Engineer: The target is DNA polymerase III subunit gamma/tau from Bacteroidia.

Target sequence: MQKVWDEYAAIVKSENTRLSIILSNYKPTLKGPNIISLQLSAPIQAEEIMNSKQDLMAYLREKLSNENLELTVVVNMEEKSTQKQAFTASEKLKIMMEKNPSLSLLTQKFNLDLE

Starting minibinder: SLSEKERDELFFKYFAEYLKKFYKNAKGVSEKEKLDILAKLIEDMTDEELVNVLDYLDGDLGKKFAKLIDKKAKKENN

This is the structural model for those sequences.
Amino acid sequence: MQKVWDEYAAIVKSENTRLSIILSNYKPTLKGPNIISLQLSAPIQAEEIMNSKQDLMAYLREKLSNENLELTVVVNMEEKSTQKQAFTASEKLKIMMEKNPSLSLLTQKFNLDLE
Amino acid sequence: SLSEKERDELFFKYFAEYLKKFYKNAKGVSEKEKLDILAKLIEDMTDEELVNVLDYLDGDLGKKFAKLIDKKAKKENN
């Protein structure tokens, strides 16, 4: 199942780049003989999956020779719990500035508070 | 010390927090101006990074950010 899932993600990459990345970021699991479960962190990403569900499931059912496959999508916004270490506003800014220096212009122009 | 993967994940989380504060609190800034600024901020970021940031966003900002990602990706593919 995972191999076929990854093949579909590669197929749609040029047509729908965000969908391709979503499919690559989230690993499907089996909750029953024919039930594929996918847990996402954000509703907007689930919406993109559901918009593409018909084409995705047609591909999976054909390639896996299983017309009874079904997809269940669950959203848990706390699923992507990451580093538990507390950071000060200055430390957070340092992390962001290392990857995107343009943020300094935004901070100066709009006087944003990171606290 | 943090691994590169852990630092990247903190960046996505904190960038999303920063965008939420900007979008909610920027006084005297029109909706169009906010979106133009967001488009500029993401210009040099990869689609993978942007999708990872989107995981920490919701509501109106999340919807508009997703549209900016999709628009940017189509521009690069054409």

All structures and binding effects here come from computation rather than measurement.

What happens with tryptophan in place of the binder's Leu10 and glutamine in place of its Asp70?

Analyst: The pair is predicted to destabilize the complex greatly, so the starting design remains the incumbent. Leu10, in helix 1, rests against target Phe87, while Asp70, in helix 4, forms a salt bridge with target Arg18. The mutant has no reliably modelled binding position. Crowding by tryptophan or loss of the charge pair could be responsible.

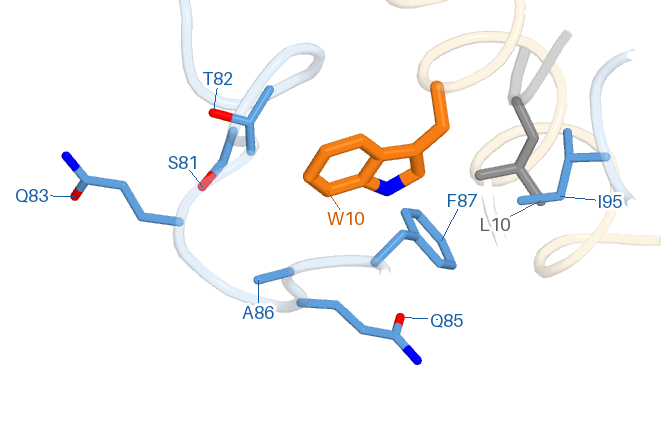
Tryptophan in place of binder Leu10 near target Phe87 and Ile95, with the old side chain gray, the new one orange and target residues blue. Dashes in these pictures mark polar contacts in a single prediction; only those that persist from model to model count as bonds in the text.

Engineer: What about serine in place of Glu9, glutamate in place of Lys21 and leucine in place of Lys63?

Analyst: A large destabilization is predicted, and none is kept. In helix 1, Glu9 pairs with target Lys80, and Lys21 hydrogen-bonds to the backbone of target Asp113, Leu114 and Glu115. Lys63, in helix 4, only grazes target Ile44. Glutamate might be repelled by the target's acidic tail, but the mutant's placement is uncertain and no substitution is isolated.

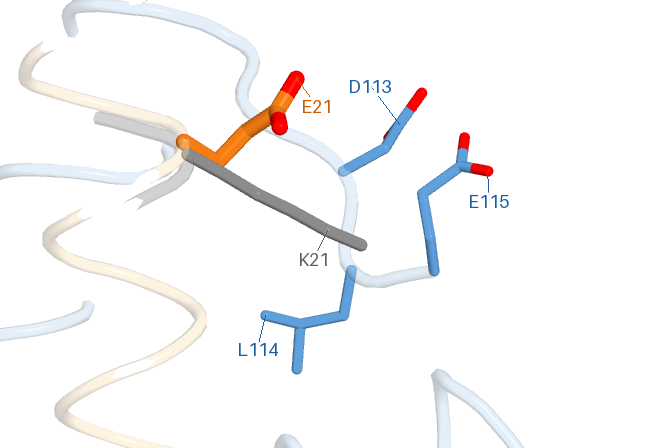
Glutamate in place of binder Lys21, beside target Asp113, Leu114 and Glu115.

Engineer: And isoleucine in place of Tyr56, in helix 3?

Analyst: That alone is predicted to destabilize the complex severely. Tyr56 lies against target Lys80, and no dependable bound arrangement emerges without it. A flat ring may support lysine's long chain better than a short, branched group can.

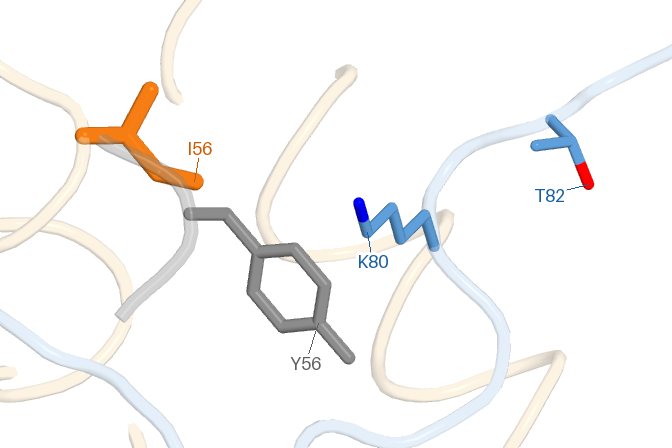
Isoleucine in place of binder Tyr56, near target Lys80 and Thr82.

Engineer: How does glutamine in place of Asn77, in helix 4, fare?

Analyst: Predicted stability is about unchanged, so Asn77 stays. It hydrogen-bonds to target Thr17 and the backbone of target Ser14. The longer amide keeps only the backbone bond, suggesting that the other contributes little.

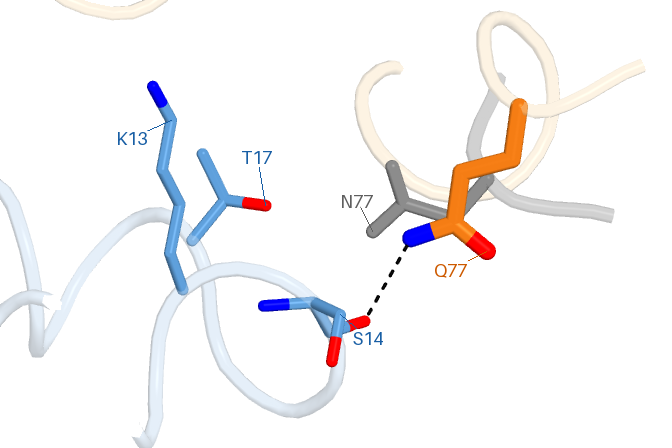
Glutamine in place of binder Asn77, with target Lys13, Ser14 and Thr17.

Engineer: What does histidine in place of Phe22, in helix 1, do?

Analyst: It is predicted to destabilize the complex sharply. Phe22 nestles against target Leu106, Phe110 and Leu112, whereas histidine retains only Leu112. Hydrogen bonds from binder Tyr18, Lys21 and Asn77 also disappear. A smaller, polar ring probably suits this hydrophobic patch poorly.

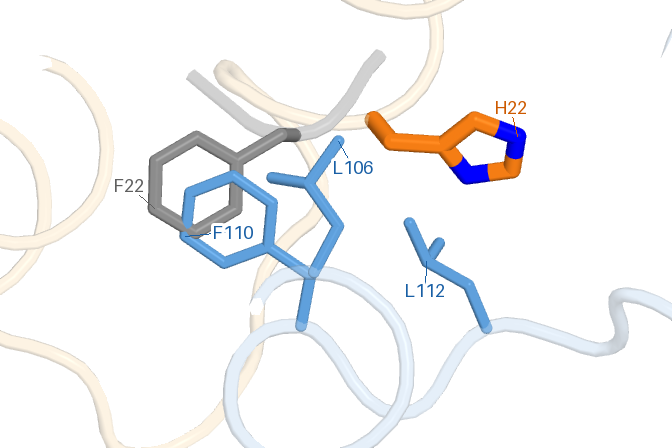
Histidine in place of binder Phe22, beside target Leu106, Phe110 and Leu112.

Engineer: And tyrosine in place of Arg7, early in helix 1?

Analyst: The complex is predicted to be about as stable as before, and Arg7 stays. Its salt bridge with target Glu98 gives way to a hydrogen bond, and the ring meets target Ile95 and Lys99. The gains and losses may cancel.

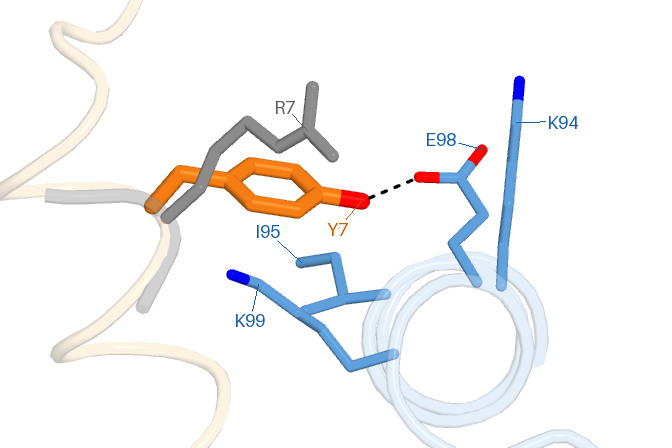
Tyrosine in place of binder Arg7, near target Ile95, Glu98 and Lys99.

Engineer: What follows from isoleucine in place of Ala66, in helix 4?

Analyst: It is predicted to destabilize the complex. Alanine just brushes target Arg18 and Ile44, and isoleucine presses against both. However, binder Ile69 loses its contact with that arginine, and binder Asn77 loses its hydrogen bonds. The added bulk may nudge the helix out of position.

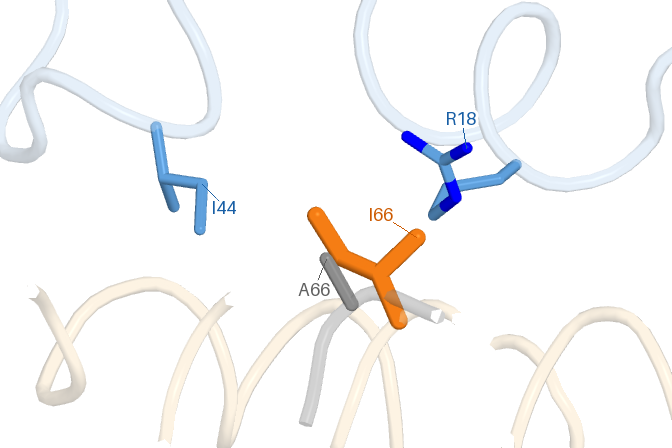
Isoleucine in place of binder Ala66, with target Arg18 and Ile44.

Engineer: How about threonine in place of Phe22?

Analyst: Strong destabilization is predicted, with no trustworthy bound structure. Threonine is presumably too small and polar to cover target Leu106, Phe110 and Leu112, which agrees with the histidine result.

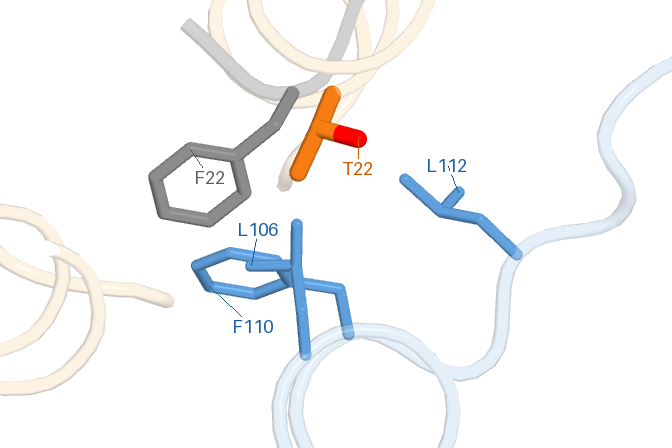
Threonine in place of binder Phe22, near target Leu106, Phe110 and Leu112.

Engineer: What of phenylalanine in place of Tyr18, isoleucine in place of Val51 and phenylalanine in place of Leu57?

Analyst: Together they are predicted to destabilize the complex greatly. Tyr18, in helix 1, sits among target Met96, Leu103, Leu106, Leu112 and Leu114 and hydrogen-bonds to Thr107. Val51, in helix 3, meets target Arg18 and Ile21, with a backbone bond to Gln45. Leu57, in a loop, skims target Ala42 and Met77. The mutant cannot be placed reliably, leaving the cause unresolved.

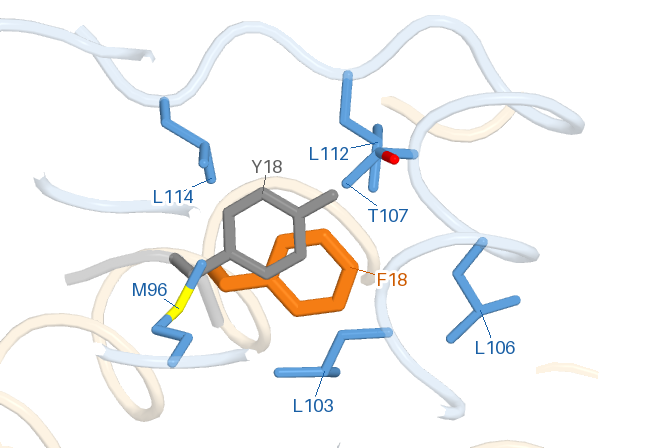
Phenylalanine in place of binder Tyr18, among target Met96, Leu103, Leu106, Thr107, Leu112 and Leu114.

Engineer: And leucine in place of Asp47, in helix 3?

Analyst: This is predicted to stabilize the complex, and the mutant becomes the incumbent. Both side chains lie against target Thr17, so the contacts alone do not explain the gain. Possibly leucine is easier to shield from water there than a charged carboxylate.

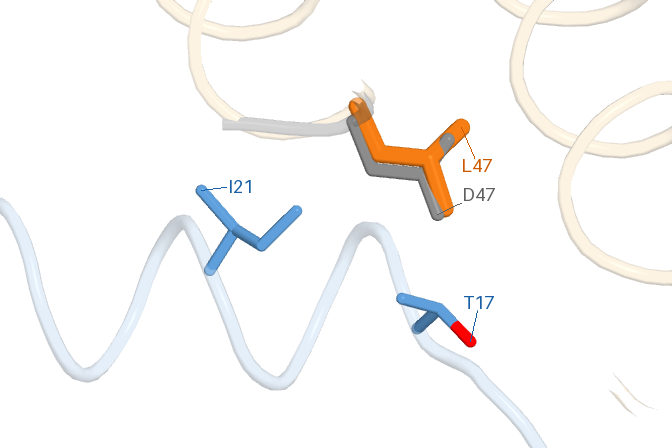
Leucine in place of binder Asp47, beside target Thr17 and Ile21.

Engineer: On that background, what does serine in place of Ile69 do?

Analyst: It is predicted to destabilize the complex, so Ile69 stays. From helix 4, isoleucine leans on target Arg18. Serine makes no lasting contact, and binder Ala66 loses its hold on that arginine too. The arginine's hydrocarbon stem seems to benefit from nonpolar cover.

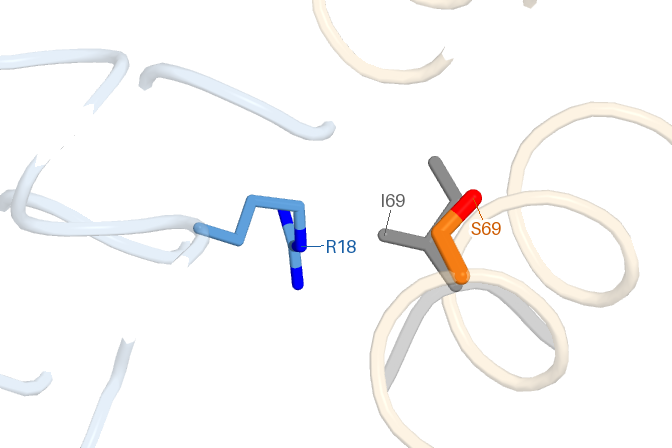
Serine in place of binder Ile69, near target Arg18.

Engineer: What about phenylalanine in place of Tyr14 with leucine in place of Tyr18, both in helix 1?

Analyst: The pair is predicted to stabilize the complex, and both carry forward. Phe14 keeps tyrosine's contacts with target Phe87, Lys92, Ile95 and Met96. Leu18 trades the hydrogen bond to target Thr107 for packing, exchanges Leu103 for Leu106, and retains Met96, Leu112 and Leu114. Binder Leu10 also gains target Ile95. This largely hydrophobic surface may prefer side chains without hydroxyls, though neither substitution can be credited alone.

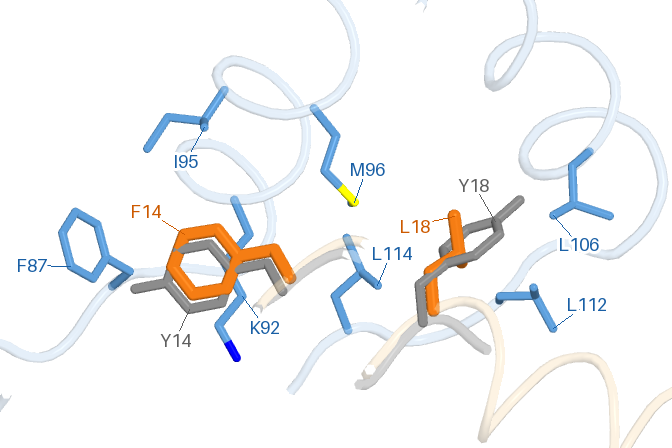
Phenylalanine in place of binder Tyr14 and leucine in place of Tyr18, among target Phe87, Ile95, Met96, Leu106 and Leu112.

Engineer: And tyrosine in place of each of Phe11, Val29 and Gly59?

Analyst: Stabilization is predicted, making this mutant the incumbent. Tyr11, in helix 1, preserves contacts with target Met96, Lys99 and Asn100 and adds a hydrogen bond to Asn100. Tyr29, in a loop, meets target Phe110 as valine does. Where glycine has no steady partner, Tyr59 reaches from helix 4 to target Pro43, Ile44 and Glu47, hydrogen-bonding to the glutamate. Binder Lys63 also settles against target Ile44.

These additions apparently outweigh the loss of binder Glu9's salt bridge, Leu18's contact with target Met96 and Lys21's bond to the backbone of target Asp113, but each substitution's share is unknown.

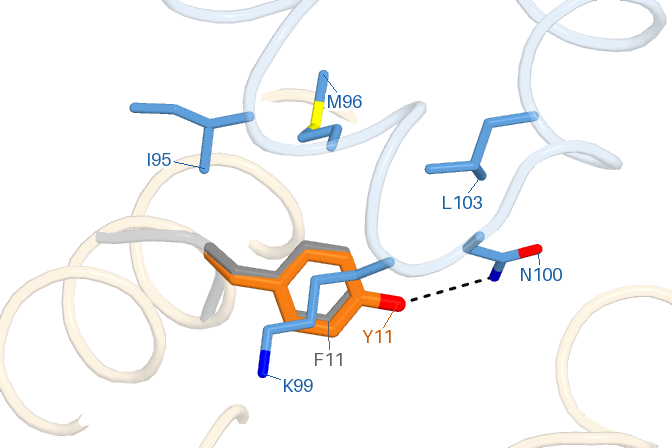
Tyrosine in place of binder Phe11, with target Met96, Lys99 and Asn100.

Engineer: How do glutamine in place of Tyr29 and leucine in place of Ala73 fare?

Analyst: They are predicted to destabilize the complex severely and are dropped. Gln29 scarcely reaches target Phe110. Leu73, in helix 4, contacts target Thr17 more fully than alanine, but binder Asn77 loses its hydrogen bonds and binder Ala66 parts from target Arg18. Lost hydrophobic cover, a displaced helix or both could be responsible.

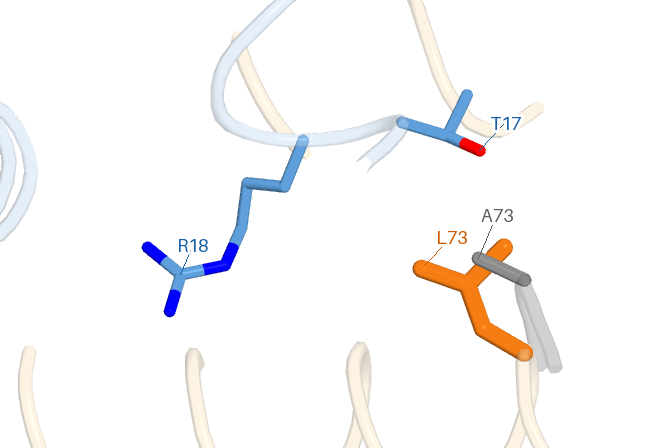
Leucine in place of binder Ala73, beside target Thr17 and Arg18.

Engineer: What happens with isoleucine in place of Leu54, in helix 3?

Analyst: The substitution is predicted to destabilize the complex. Leucine touches target Ile44 and Gln45. Isoleucine keeps only Gln45, which loses its hydrogen bond with binder Asp55. Since the side chains are isomers, shape probably matters: isoleucine branches closer to the backbone.

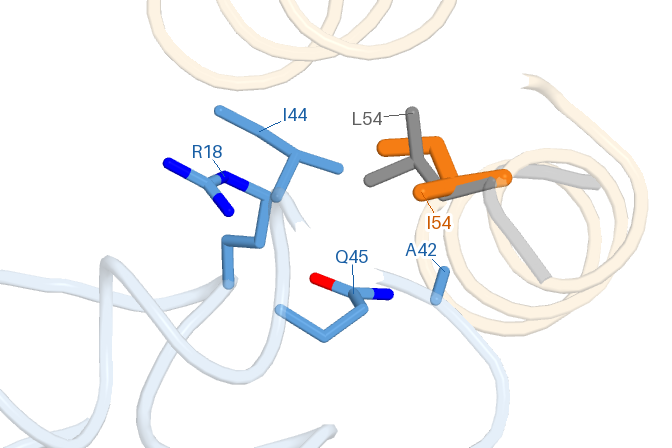
Isoleucine in place of binder Leu54, near target Ile44 and Gln45.

Engineer: And glutamine in place of Tyr11, tyrosine in place of Lys21 and methionine in place of Asn25, all in the binder's helix 1?

Analyst: The combination is predicted to destabilize the complex. Gln11 keeps target Lys99 and bonds to the backbone of Ile95, but leaves Met96 and Asn100. Tyr21 gives up a salt bridge with target Asp113 to rest on Leu112, while position 25 shifts from target Leu112 to Phe110. New contacts elsewhere with target Asn100 and Ser102 seem not to compensate, and the individual effects cannot be separated.

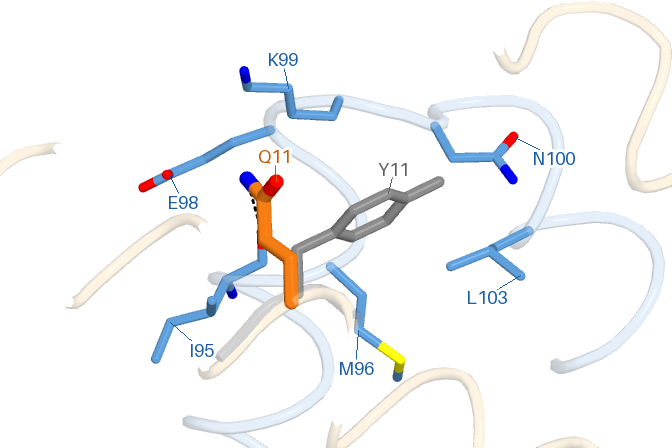
Glutamine in place of binder Tyr11, among target Ile95, Met96, Lys99 and Asn100.

Engineer: What about tryptophan in place of Leu54?

Analyst: A large destabilization is predicted. Tryptophan keeps target Ile44 and Gln45 and adds Ile22, but its neighbors suffer. Binder Glu48 leaves target Ile21, binder Val51 loses its backbone bond to target Gln45, and binder Asp55 leaves target Ser41. Together with the isoleucine result, this suggests a space closely fitted to leucine.

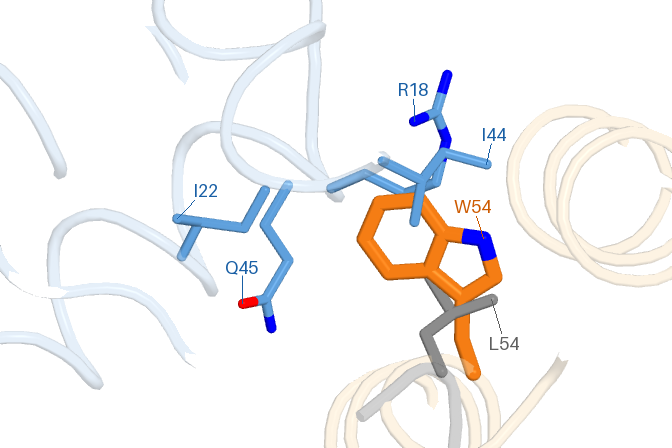
Tryptophan in place of binder Leu54, with target Arg18, Ile22, Ile44 and Gln45.

Engineer: And threonine in place of Ile37, in helix 2?

Analyst: Predicted stability hardly changes, and the incumbent stands. Isoleucine rests on target Phe110, whereas threonine only brushes it and Leu106. Binder Phe22 and Tyr29 may already cover that patch adequately.

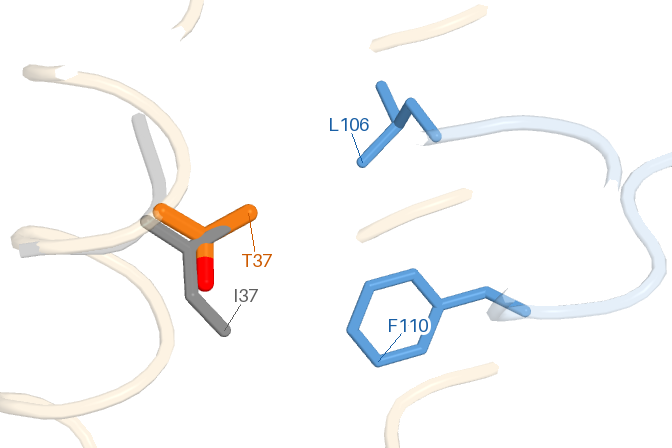
Threonine in place of binder Ile37, near target Leu106 and Phe110.

Engineer: What does arginine in place of Asp55, in helix 3, do?

Analyst: It is predicted to destabilize the complex greatly. Asp55 hydrogen-bonds to target Tyr26 and Gln45, touches Ser41 and forms a salt bridge with Lys80. Arginine retains only Ser41, and binder Val51 and Leu54 both lose target Gln45. A long, positive side chain probably mismatches a site suited to a compact carboxylate.

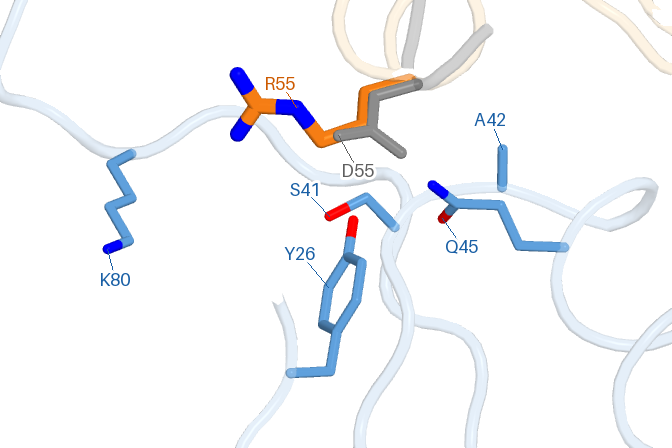
Arginine in place of binder Asp55, among target Tyr26, Ser41, Gln45 and Lys80.

Engineer: Which design comes out best overall?

Analyst: The incumbent carrying Tyr11, Phe14, Leu18, Tyr29, Leu47 and Tyr59. It is predicted to form a far more stable complex than the starting design, with a confidently modelled interface.

Its sequence: SLSEKERDELYFKFFAELLKKFYKNAKGYSEKEKLDILAKLIEDMTLEELVNVLDYLDYDLGKKFAKLIDKKAKKENN

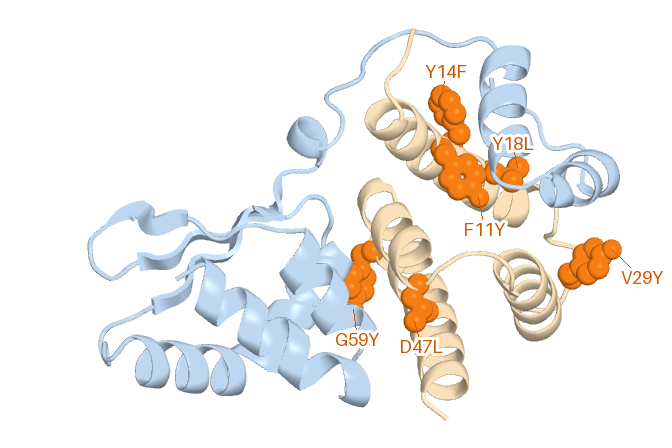
The whole final complex, with the target pale blue, the binder pale orange and side chains that differ from the start as orange spheres.

Engineer: So what does this target want from a binder?

Analyst: The predictions favor a hydrophobic face on helix 1, with rings at positions 11, 14 and 22 and leucine at 18, covering the target from Phe87 and Met96 to Phe110 and Leu112. Binder Tyr29 extends that face, and binder Lys21 complements the target's acidic tail. Of these positions, only 22 is varied alone.

On helices 3 and 4, they favor leucine at 47 and 54, aspartate at 55 for target Tyr26, Gln45 and Lys80, tyrosine at 56, and a nonpolar residue at 69 against target Arg18. Tyrosine at 59, reaching target Pro43, Ile44 and Glu47, belongs to a favored combination. Binder positions 7, 37 and 77 tolerate the substitutions tried.

They disfavor smaller polar residues at 22 or 69, arginine at 55, isoleucine at 54 or 56, and extra bulk at 54 or 66, where a new contact comes at the expense of neighboring ones.